The target is an ABM domain-containing protein from Bacillales.

Target sequence: MMKLQVALFNWLQIHIVSEQRPDDGAAKETVQFFETILKEDHQLTSFEACLDGSDERYVITYWRDEEMSTEVFDREDAERLWQDIEANPKYNE

Starting nanobody, numbered sequentially along its chain: EVQLLESGGGLVQAGDSLRLSCAASGRTSSIGIMGWFRQAPGKEREFVAAINLDDDSTYYADSVKGRFTISRDNAKNTVYLQMNSLKPEDTAIYYCAAKNRYIPPDPEDDGLYKYWGQGTQVTVSS

The predicted pose of the binder on its target:
């Protein structure tokens, strides 16, 4: 079973890709795969991500019913997947 | 969604070879890894082999390394498992499975595979 922090990080990475590539159906499906893990394995009821005030980190806010928690990831780490995809034209096939 | 169809299972004698095929259909552009798992009666499902469709990297369980070879058709979403030097302990239902693109590689973790075939029986008699 994937640990919560790992699932949140994987979700964040692909969430960024899907936002930058709205026509990429594979990215959307992979977002949904991790969202299912978050909801079913970790009982999250909602979650969202935004950049912090410095624009250097992503903050994930997530809820388990009314219980709110946060997790923080470096922007460079969170955007690595998107940068790798942009550098490799194979993903546009 | 993706559908996986296995074929090629059967009854063989120890030392024989057998080739399994798995054809993927539907929204196959979302698949990043295809592989094989197997489950013998009363045992946990175990990883056998996988291939990364983006770079052709292959992965094998230690128990089959050197005897089994995973490959794919150049133009098709079909994956093959060539099973040589079969042993009675290879007897199991063999399942084809597929993992979505962009999921980090962990080919042995069956929890990361979204799509599964119905399974094909391989029986190796002594």
């Amino acid at each position: 079973m994937m640990k919560l922090q790992v699932a949140l990080f994987n979700w964040l990475q692909i969430h960024i890709v899907s936002e930058q590539r709205p026509d990429d159906g594979a990215a959307k499906e992979t977002v949904q795969f991790f969202e299912t893990i978050l909801k079913e394995d970790h009982q999250l009821t909602s979650f969202e991500a935004c950049l912090d005030g410095s624009d250097e980190r992503y903050v994930i806010t997530y809820w388990r019913d009314e219980e709110m928690s946060t997790e923080v990831f470096d922007r460079e780490d969170a955007e690595r997947l998107w940068q790798d995809i942009e550098a490799n034209p194979k993903y546009n096939e | 969604e993706v559908q996986l169809l296995e074929s090629g299972g059967g009854l063989v004698q120890a030392g024989d070879s057998l080739r399994l095929s798995c054809a993927a259909s539907g929204r196959t552009s979302s698949i990043g890894i295809m592989g094989w798992f197997r489950q013998a009666p009363g045992k946990e499902r175990e990883f056998v082999a996988a291939i990364n469709l983006d770079d052709d990297s292959t992965y094998y369980a230690d128990s089959v390394k050197g005897r089994f070879t995973i490959s794919r058709d150049n133009a098709k979403n079909t994956v093959y498992l060539q099973m040589n030097s079969l042993k009675p302990e290879d007897t199991a239902i063999y399942y084809c499975a597929a993992k979505n693109r962009y999921i980090p590689p962990d080919p042995e973790d069956d929890g990361l595979y979204k799509y599964w075939g119905q399974g094909t029986q391989v029986t190796v008699s002594s």

Nothing here was measured: every structure and every effect on binding is a computed prediction.

Round 1 tried Arg101→Lys/Gly111→Asp in the binder's CDR3 loop. Arg101 lay against target Ala26 and Tyr91, with a backbone hydrogen bond to Thr30, while Gly111 grazed target Phe33. The prediction was that this binder may well bind more avidly, and it became the baseline. Lys101 lost Tyr91 and binder Pro104 left target Asn10, but Asp111 packed against target Met1 and Met2 and hydrogen-bonded to their backbone. That hold on the N-terminus plausibly helped, though neither substitution was tested alone.

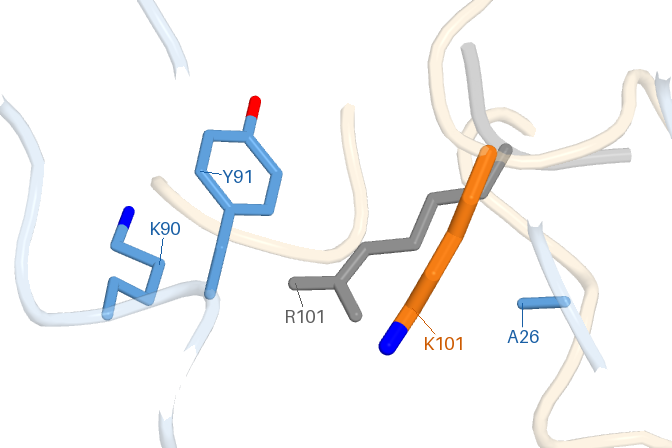
Arg101→Lys beside target Ala26, Lys90 and Tyr91, with the old side chain gray, the new one orange and target residues blue. Dashes in these pictures mark polar contacts in a single prediction; only those that persist from model to model count as bonds in the text.

Round 2 paired Ser30→Arg/Tyr113→Arg. Ser30, in CDR1, touched target Ala26 and hydrogen-bonded to Glu29; Tyr113, in CDR3, brushed target Phe33. Predicted binding came out far weaker than for the baseline. No reliable bound structure emerged, but a long arginine may not fit where serine made a close hydrogen bond.

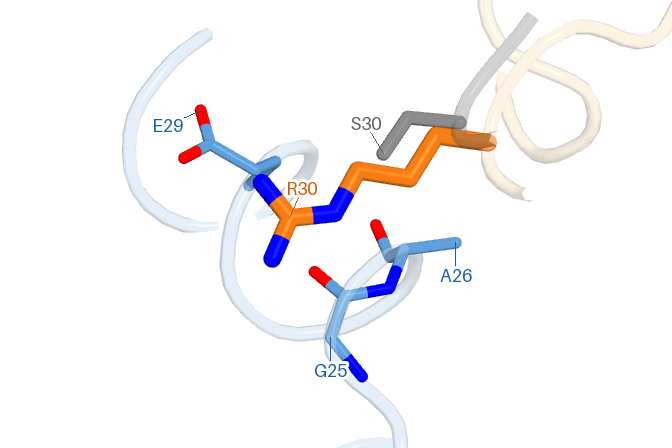
Ser30→Arg near target Gly25, Ala26 and Glu29.

Round 3 made Asn100→Leu/Ile103→Val in CDR3. Asn100 rested on target Thr30, and Ile103 on target Thr30, Phe33 and Phe34. Following these substitutions, the binder was predicted to bind more strongly, and both were kept. Leu100 spread across target Glu29, Thr30 and Phe33, while Val103 retained only Phe34. Together they may have covered this partly hydrophobic helix face better.

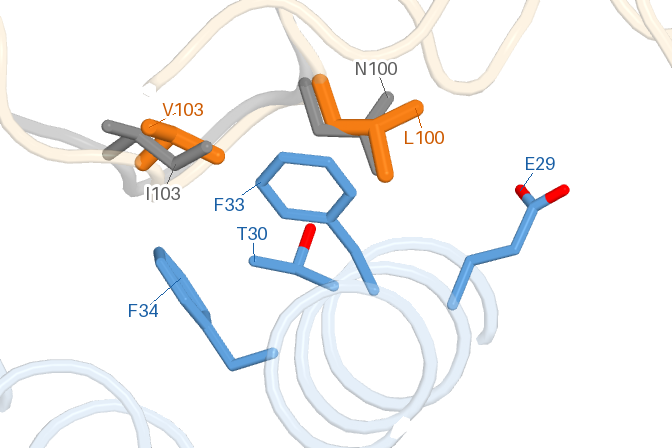
Asn100→Leu/Ile103→Val with target Glu29, Thr30, Phe33 and Phe34.

Round 4 tested Tyr102→Val/Asp111→Tyr. In CDR3, Tyr102 nestled among target Ile14, Asp24, Ala26, Ala27 and Ile85, hydrogen-bonding to Asp24, while Asp111 held target Met1. This binder, the prediction suggested, may well bind far less avidly. It could not be placed with confidence. Valine lacks tyrosine's reach and hydroxyl, although either substitution could have contributed.

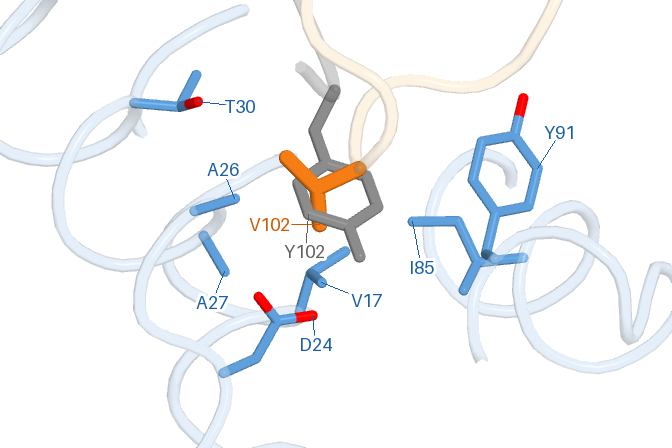
Tyr102→Val among target Asp24, Ala26, Ala27, Ile85 and Tyr91.

Round 5 introduced Leu100→Tyr/Tyr115→Phe in CDR3. Leu100 covered target Glu29, Thr30 and Phe33, and Tyr115 just reached Glu29. Computed binding came out weaker than for the baseline. Tyr100 kept leucine's partners, and Phe115 had no lasting contact. Binder Tyr102 and Val103 gained packing, but Lys101 lost its backbone bond to target Thr30, perhaps because the larger ring shifted the loop.

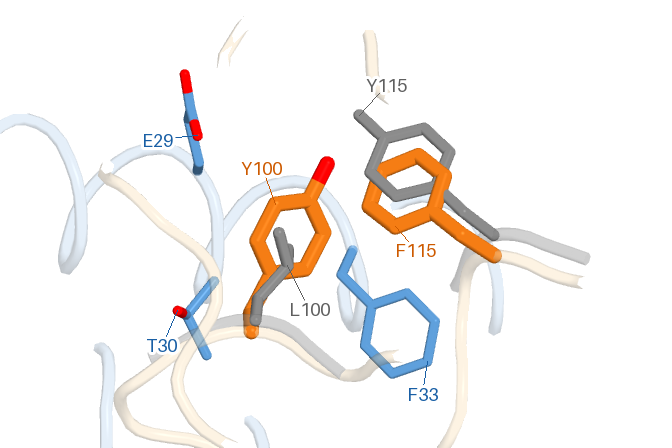
Leu100→Tyr/Tyr115→Phe beside target Glu29, Thr30 and Phe33.

Round 6 combined Ser57→Gly/Tyr102→Ala. Ser57, in CDR2, had no regular partner, whereas Tyr102 filled the target pocket around Ile14, Asp24 and Ile85. After these substitutions, the binder was expected to bind far more weakly. Its placement was uncertain, but alanine would probably leave that pocket mostly empty, and glycine might also loosen CDR2.

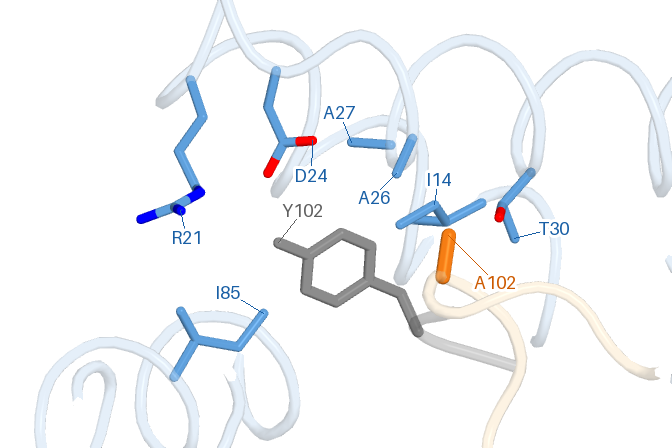
Tyr102→Ala, overlaid on the earlier design's pose, with target Ile14, Asp24, Ala27 and Ile85.

Round 7 made Ile33→Ala in the binder's CDR1, at a residue with no consistent target contact. By prediction, the resulting binder may well bind more avidly, and the substitution joined the baseline. Ala33 made no consistent contact either, so the interface did not explain the gain. An indirect effect on loop packing is possible.

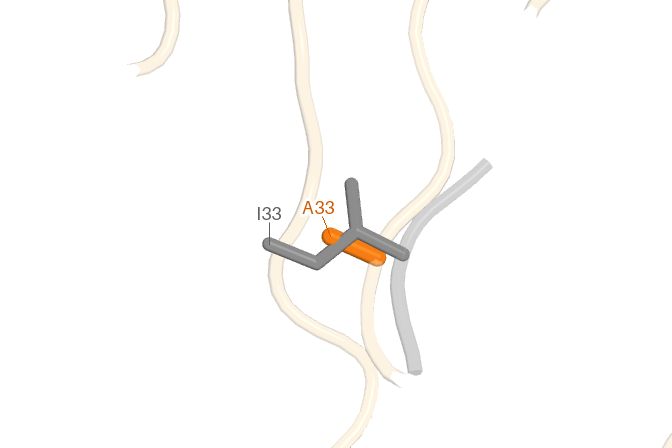
Ile33→Ala in the binder, with no target residue near enough to draw.

Round 8 tried Asp111→Tyr alone. The aspartate sat against target Met1 and Met2, hydrogen-bonded to their backbone. Modelled binding came out weaker than for the baseline. Tyr111 merely leaned on Met2, and binder Leu112 lost touch with target Phe34. A compact carboxylate seemed better suited than a ring to the target's exposed N-terminal backbone.

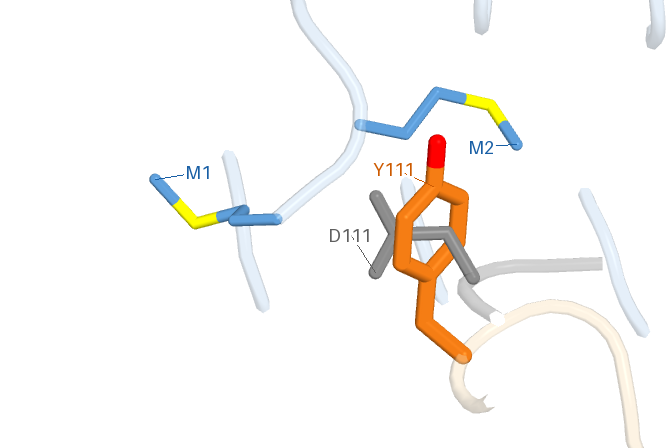
Asp111→Tyr next to target Met1 and Met2.

Round 9 brought Tyr102→Met/Leu112→Gln. Tyr102 occupied its pocket, which included target Tyr91, and Leu112, also in CDR3, touched target Met2 and Phe34. Following the pair, the binder was predicted to bind far more weakly. There was no dependable complex to inspect, but methionine cannot supply tyrosine's hydroxyl, and polar glutamine probably suited its oily neighbours poorly.

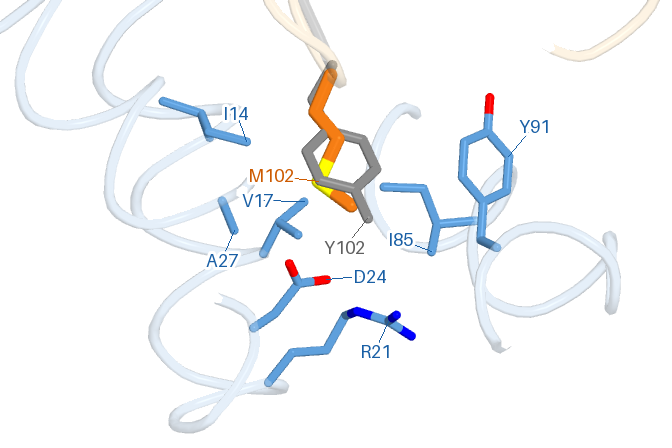
Tyr102→Met among target Ile14, Asp24, Ile85 and Tyr91.

Round 10 tested Leu100→Pro/Lys114→Ile. Leu100 lay across target Glu29, Thr30 and Phe33, while CDR3's Lys114 formed a salt bridge with Glu29 and touched Phe33. The computation suggested this binder may well bind much less avidly. No trustworthy arrangement was found. Proline could have distorted the loop, and isoleucine cannot form a salt bridge.

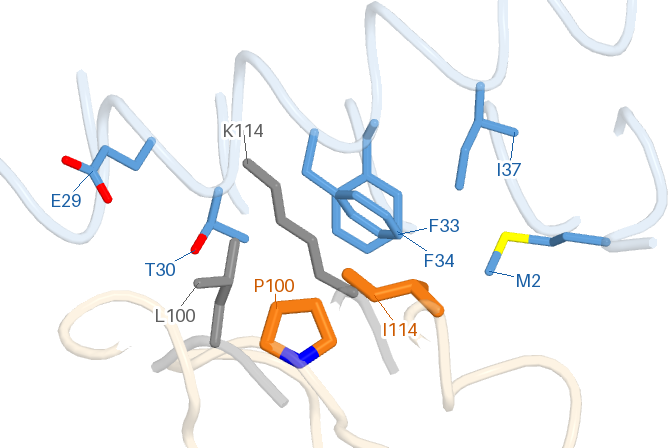
Leu100→Pro/Lys114→Ile near target Glu29, Thr30, Phe33 and Phe34.

Round 11 made Asp54→Glu/Lys114→Val. Asp54, in CDR2, hydrogen-bonded to target Tyr91, and Lys114 engaged target Glu29 and Phe33. Predicted binding came out far below the baseline's. Glu54 only skimmed target Lys90 and Tyr91, while Val114 kept Phe33 without the salt bridge. The missing polar links were a likely cause, though their shares could not be separated.

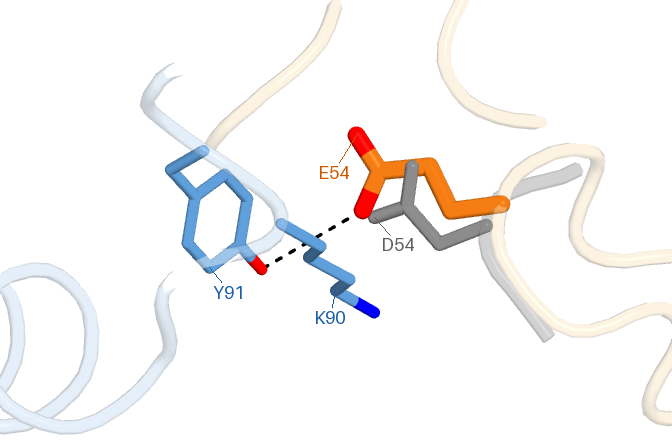
Asp54→Glu beside target Lys90 and Tyr91.

Round 12 paired Pro104→Leu/Leu112→Tyr in CDR3. Pro104 rested on target Asn10, and Leu112 on target Met2 and Phe34. Afterwards, the binder was expected to bind more weakly. Leu104 moved to target Leu81, and Tyr112 kept leucine's partners while adding a hydrogen bond to Asn10. Binder Tyr102 gained target Thr30, but Lys101 lost its backbone bond there, suggesting a loop shift that outweighed the additions.

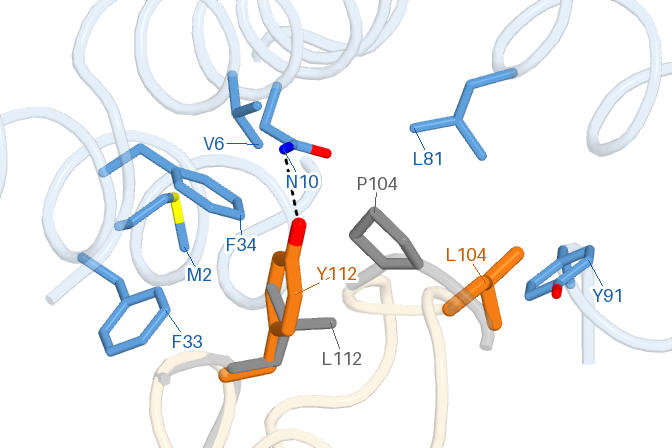
Pro104→Leu/Leu112→Tyr with target Met2, Asn10, Phe34 and Leu81.

Round 13 tried Pro104→Lys alone, again replacing the ring against target Asn10. With lysine, the modelled binder may well bind less avidly. Lys104 touched target Gln13 instead. Proline may have mattered both for its own contact and for restraining the loop's backbone.

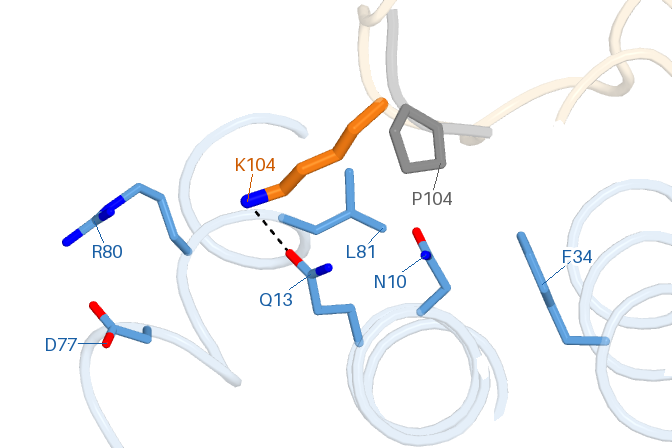
Pro104→Lys near target Asn10, Gln13 and Leu81.

Round 14 combined Tyr102→His/Pro104→Arg, changing the residues in the target's Asp24 pocket and against its Asn10. Computed binding came out far weaker than for the baseline. Yet His102 kept most pocket contacts and the Asp24 hydrogen bond, and Arg104 hydrogen-bonded to Asn10. Binder Asp111 did lose its bond to target Met1. A smaller, more polar ring and a looser loop might explain the drop better than the contacts did.

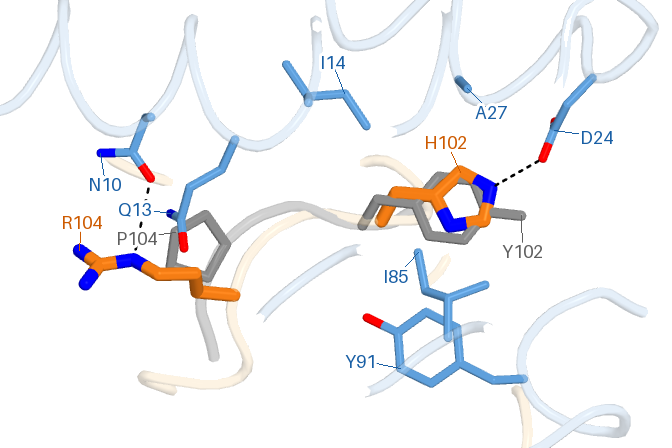
Tyr102→His/Pro104→Arg with target Asn10, Ile14, Asp24 and Tyr91.

Round 15 made Leu112→Ser, at the side chain touching target Met2 and Phe34. Following this substitution, the binder was predicted to bind more weakly. Ser112 only brushed target Met2 and Phe33, probably being too short and polar for this hydrophobic patch.

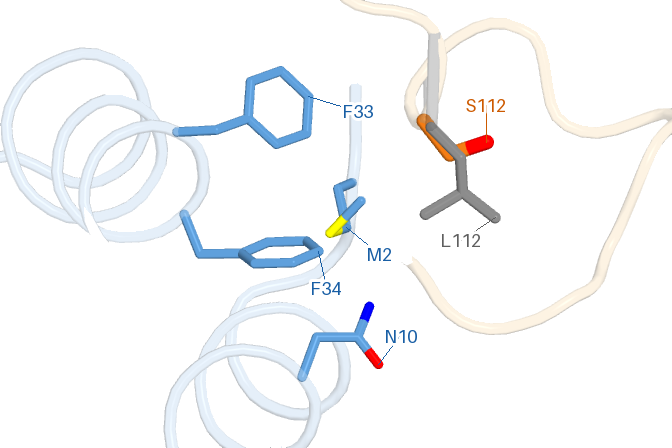
Leu112→Ser beside target Met2, Phe33 and Phe34.

Round 16 tested Ser30→Gly/Leu112→Ile. Ser30 hydrogen-bonded to target Glu29, and Leu112 met target Met2 and Phe34. On the prediction, this binder may well bind far less avidly. Gly30 scarcely reached Glu29, and Ile112 just grazed target Met2 and Phe33. The missing hydroxyl and isoleucine's different branching could both have hurt.

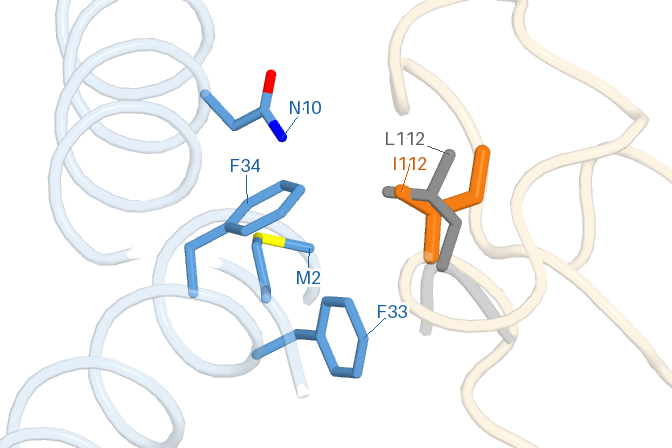
Leu112→Ile near target Met2, Phe33 and Phe34.

Round 17 introduced Leu100→Trp/Leu112→Ile. Leu100 covered target Glu29, Thr30 and Phe33, and Leu112 covered target Met2 and Phe34. Predicted binding came out much weaker than for the baseline. The bound position was unresolved, though tryptophan may have crowded the helix while isoleucine fitted its patch poorly.

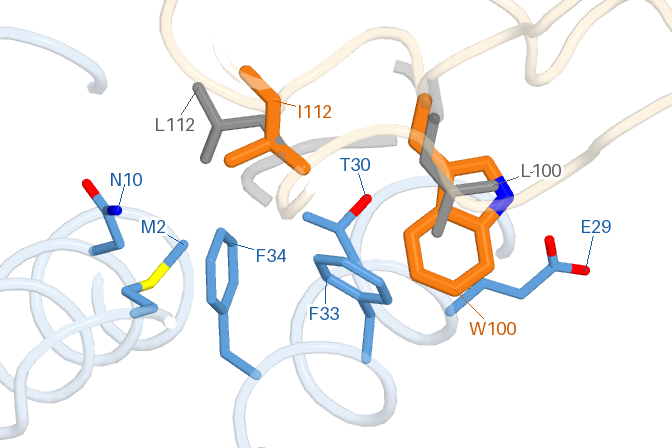
Leu100→Trp/Leu112→Ile with target Met2, Glu29, Thr30, Phe33 and Phe34.

Round 18 paired Leu100→Phe/Lys101→Asp. Leu100 sat on target Glu29, Thr30 and Phe33, while Lys101 touched target Ala26 and made a backbone bond to Thr30. After both substitutions, the binder was expected to bind far more weakly. Phe100 kept leucine's partners, but Asp101 only skimmed target Lys90 and Tyr91, and binder Pro104 left target Asn10. New contacts, including a salt bridge from binder Asp54 to Lys90, did not compensate. Extra bulk, or negative charge near the target's acidic residues, may have displaced the loop.

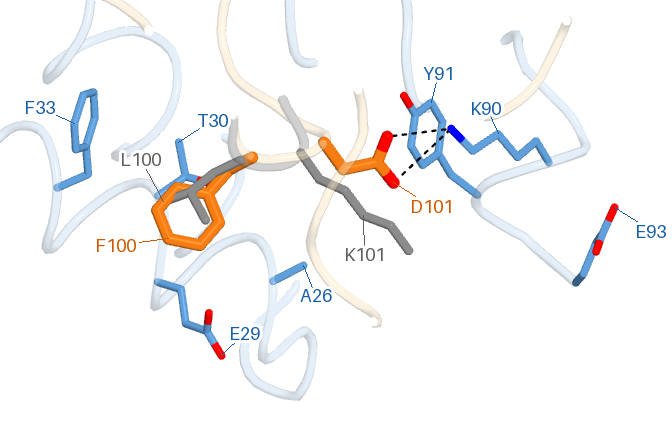
Leu100→Phe/Lys101→Asp among target Ala26, Glu29, Thr30, Phe33, Lys90 and Tyr91.

The best design was the baseline set in round 7, carrying Ile33→Ala/Asn100→Leu/Arg101→Lys/Ile103→Val/Gly111→Asp. It was predicted to bind far more strongly than the starting nanobody, through a confidently modelled interface.

Final sequence: EVQLLESGGGLVQAGDSLRLSCAASGRTSSIGAMGWFRQAPGKEREFVAAINLDDDSTYYADSVKGRFTISRDNAKNTVYLQMNSLKPEDTAIYYCAAKLKYVPPDPEDDDLYKYWGQGTQVTVSS

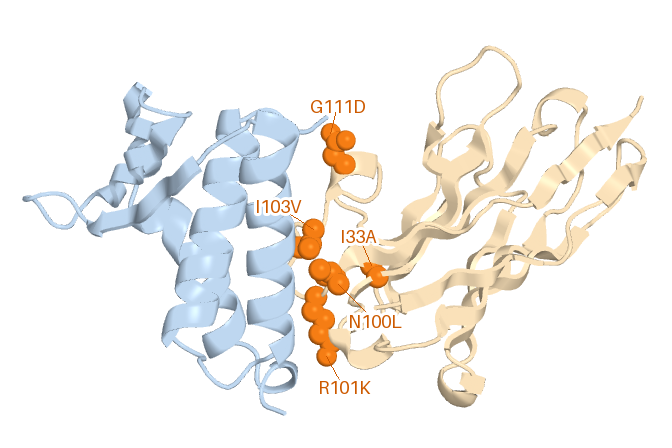
The whole final complex, with the target pale blue, the binder pale orange and side chains that differ from the start as orange spheres.

Against this target, the predictions favored a binder led by CDR3. They preferred tyrosine at 102, filling the target pocket lined by Ile14, Ala26, Ala27, Ile85 and Tyr91 and hydrogen-bonding to Asp24. Moderately sized aliphatic side chains, Leu100, Val103 and Leu112, suited the surface around target Thr30, Phe33, Phe34 and Met2. Proline was preferred at binder position 104, as was alanine at 33, outside the contact surface.

The favored polar links ran from binder Asp111 to the target's N-terminal backbone, from Lys101 to target Thr30 through a backbone bond, and from Asp54 to target Tyr91. Binder Arg27, Ser30, Lys114 and Tyr115 surrounded target Glu29 with positive charges and hydrogen bonds.

The predictions disfavored lysine at 104, tyrosine at 111 and serine at 112, each tested alone. On the less direct evidence of paired substitutions, they also argued against replacing Tyr102, putting an aromatic or proline at 100 or an acid at 101, and stripping target Glu29 of its partners.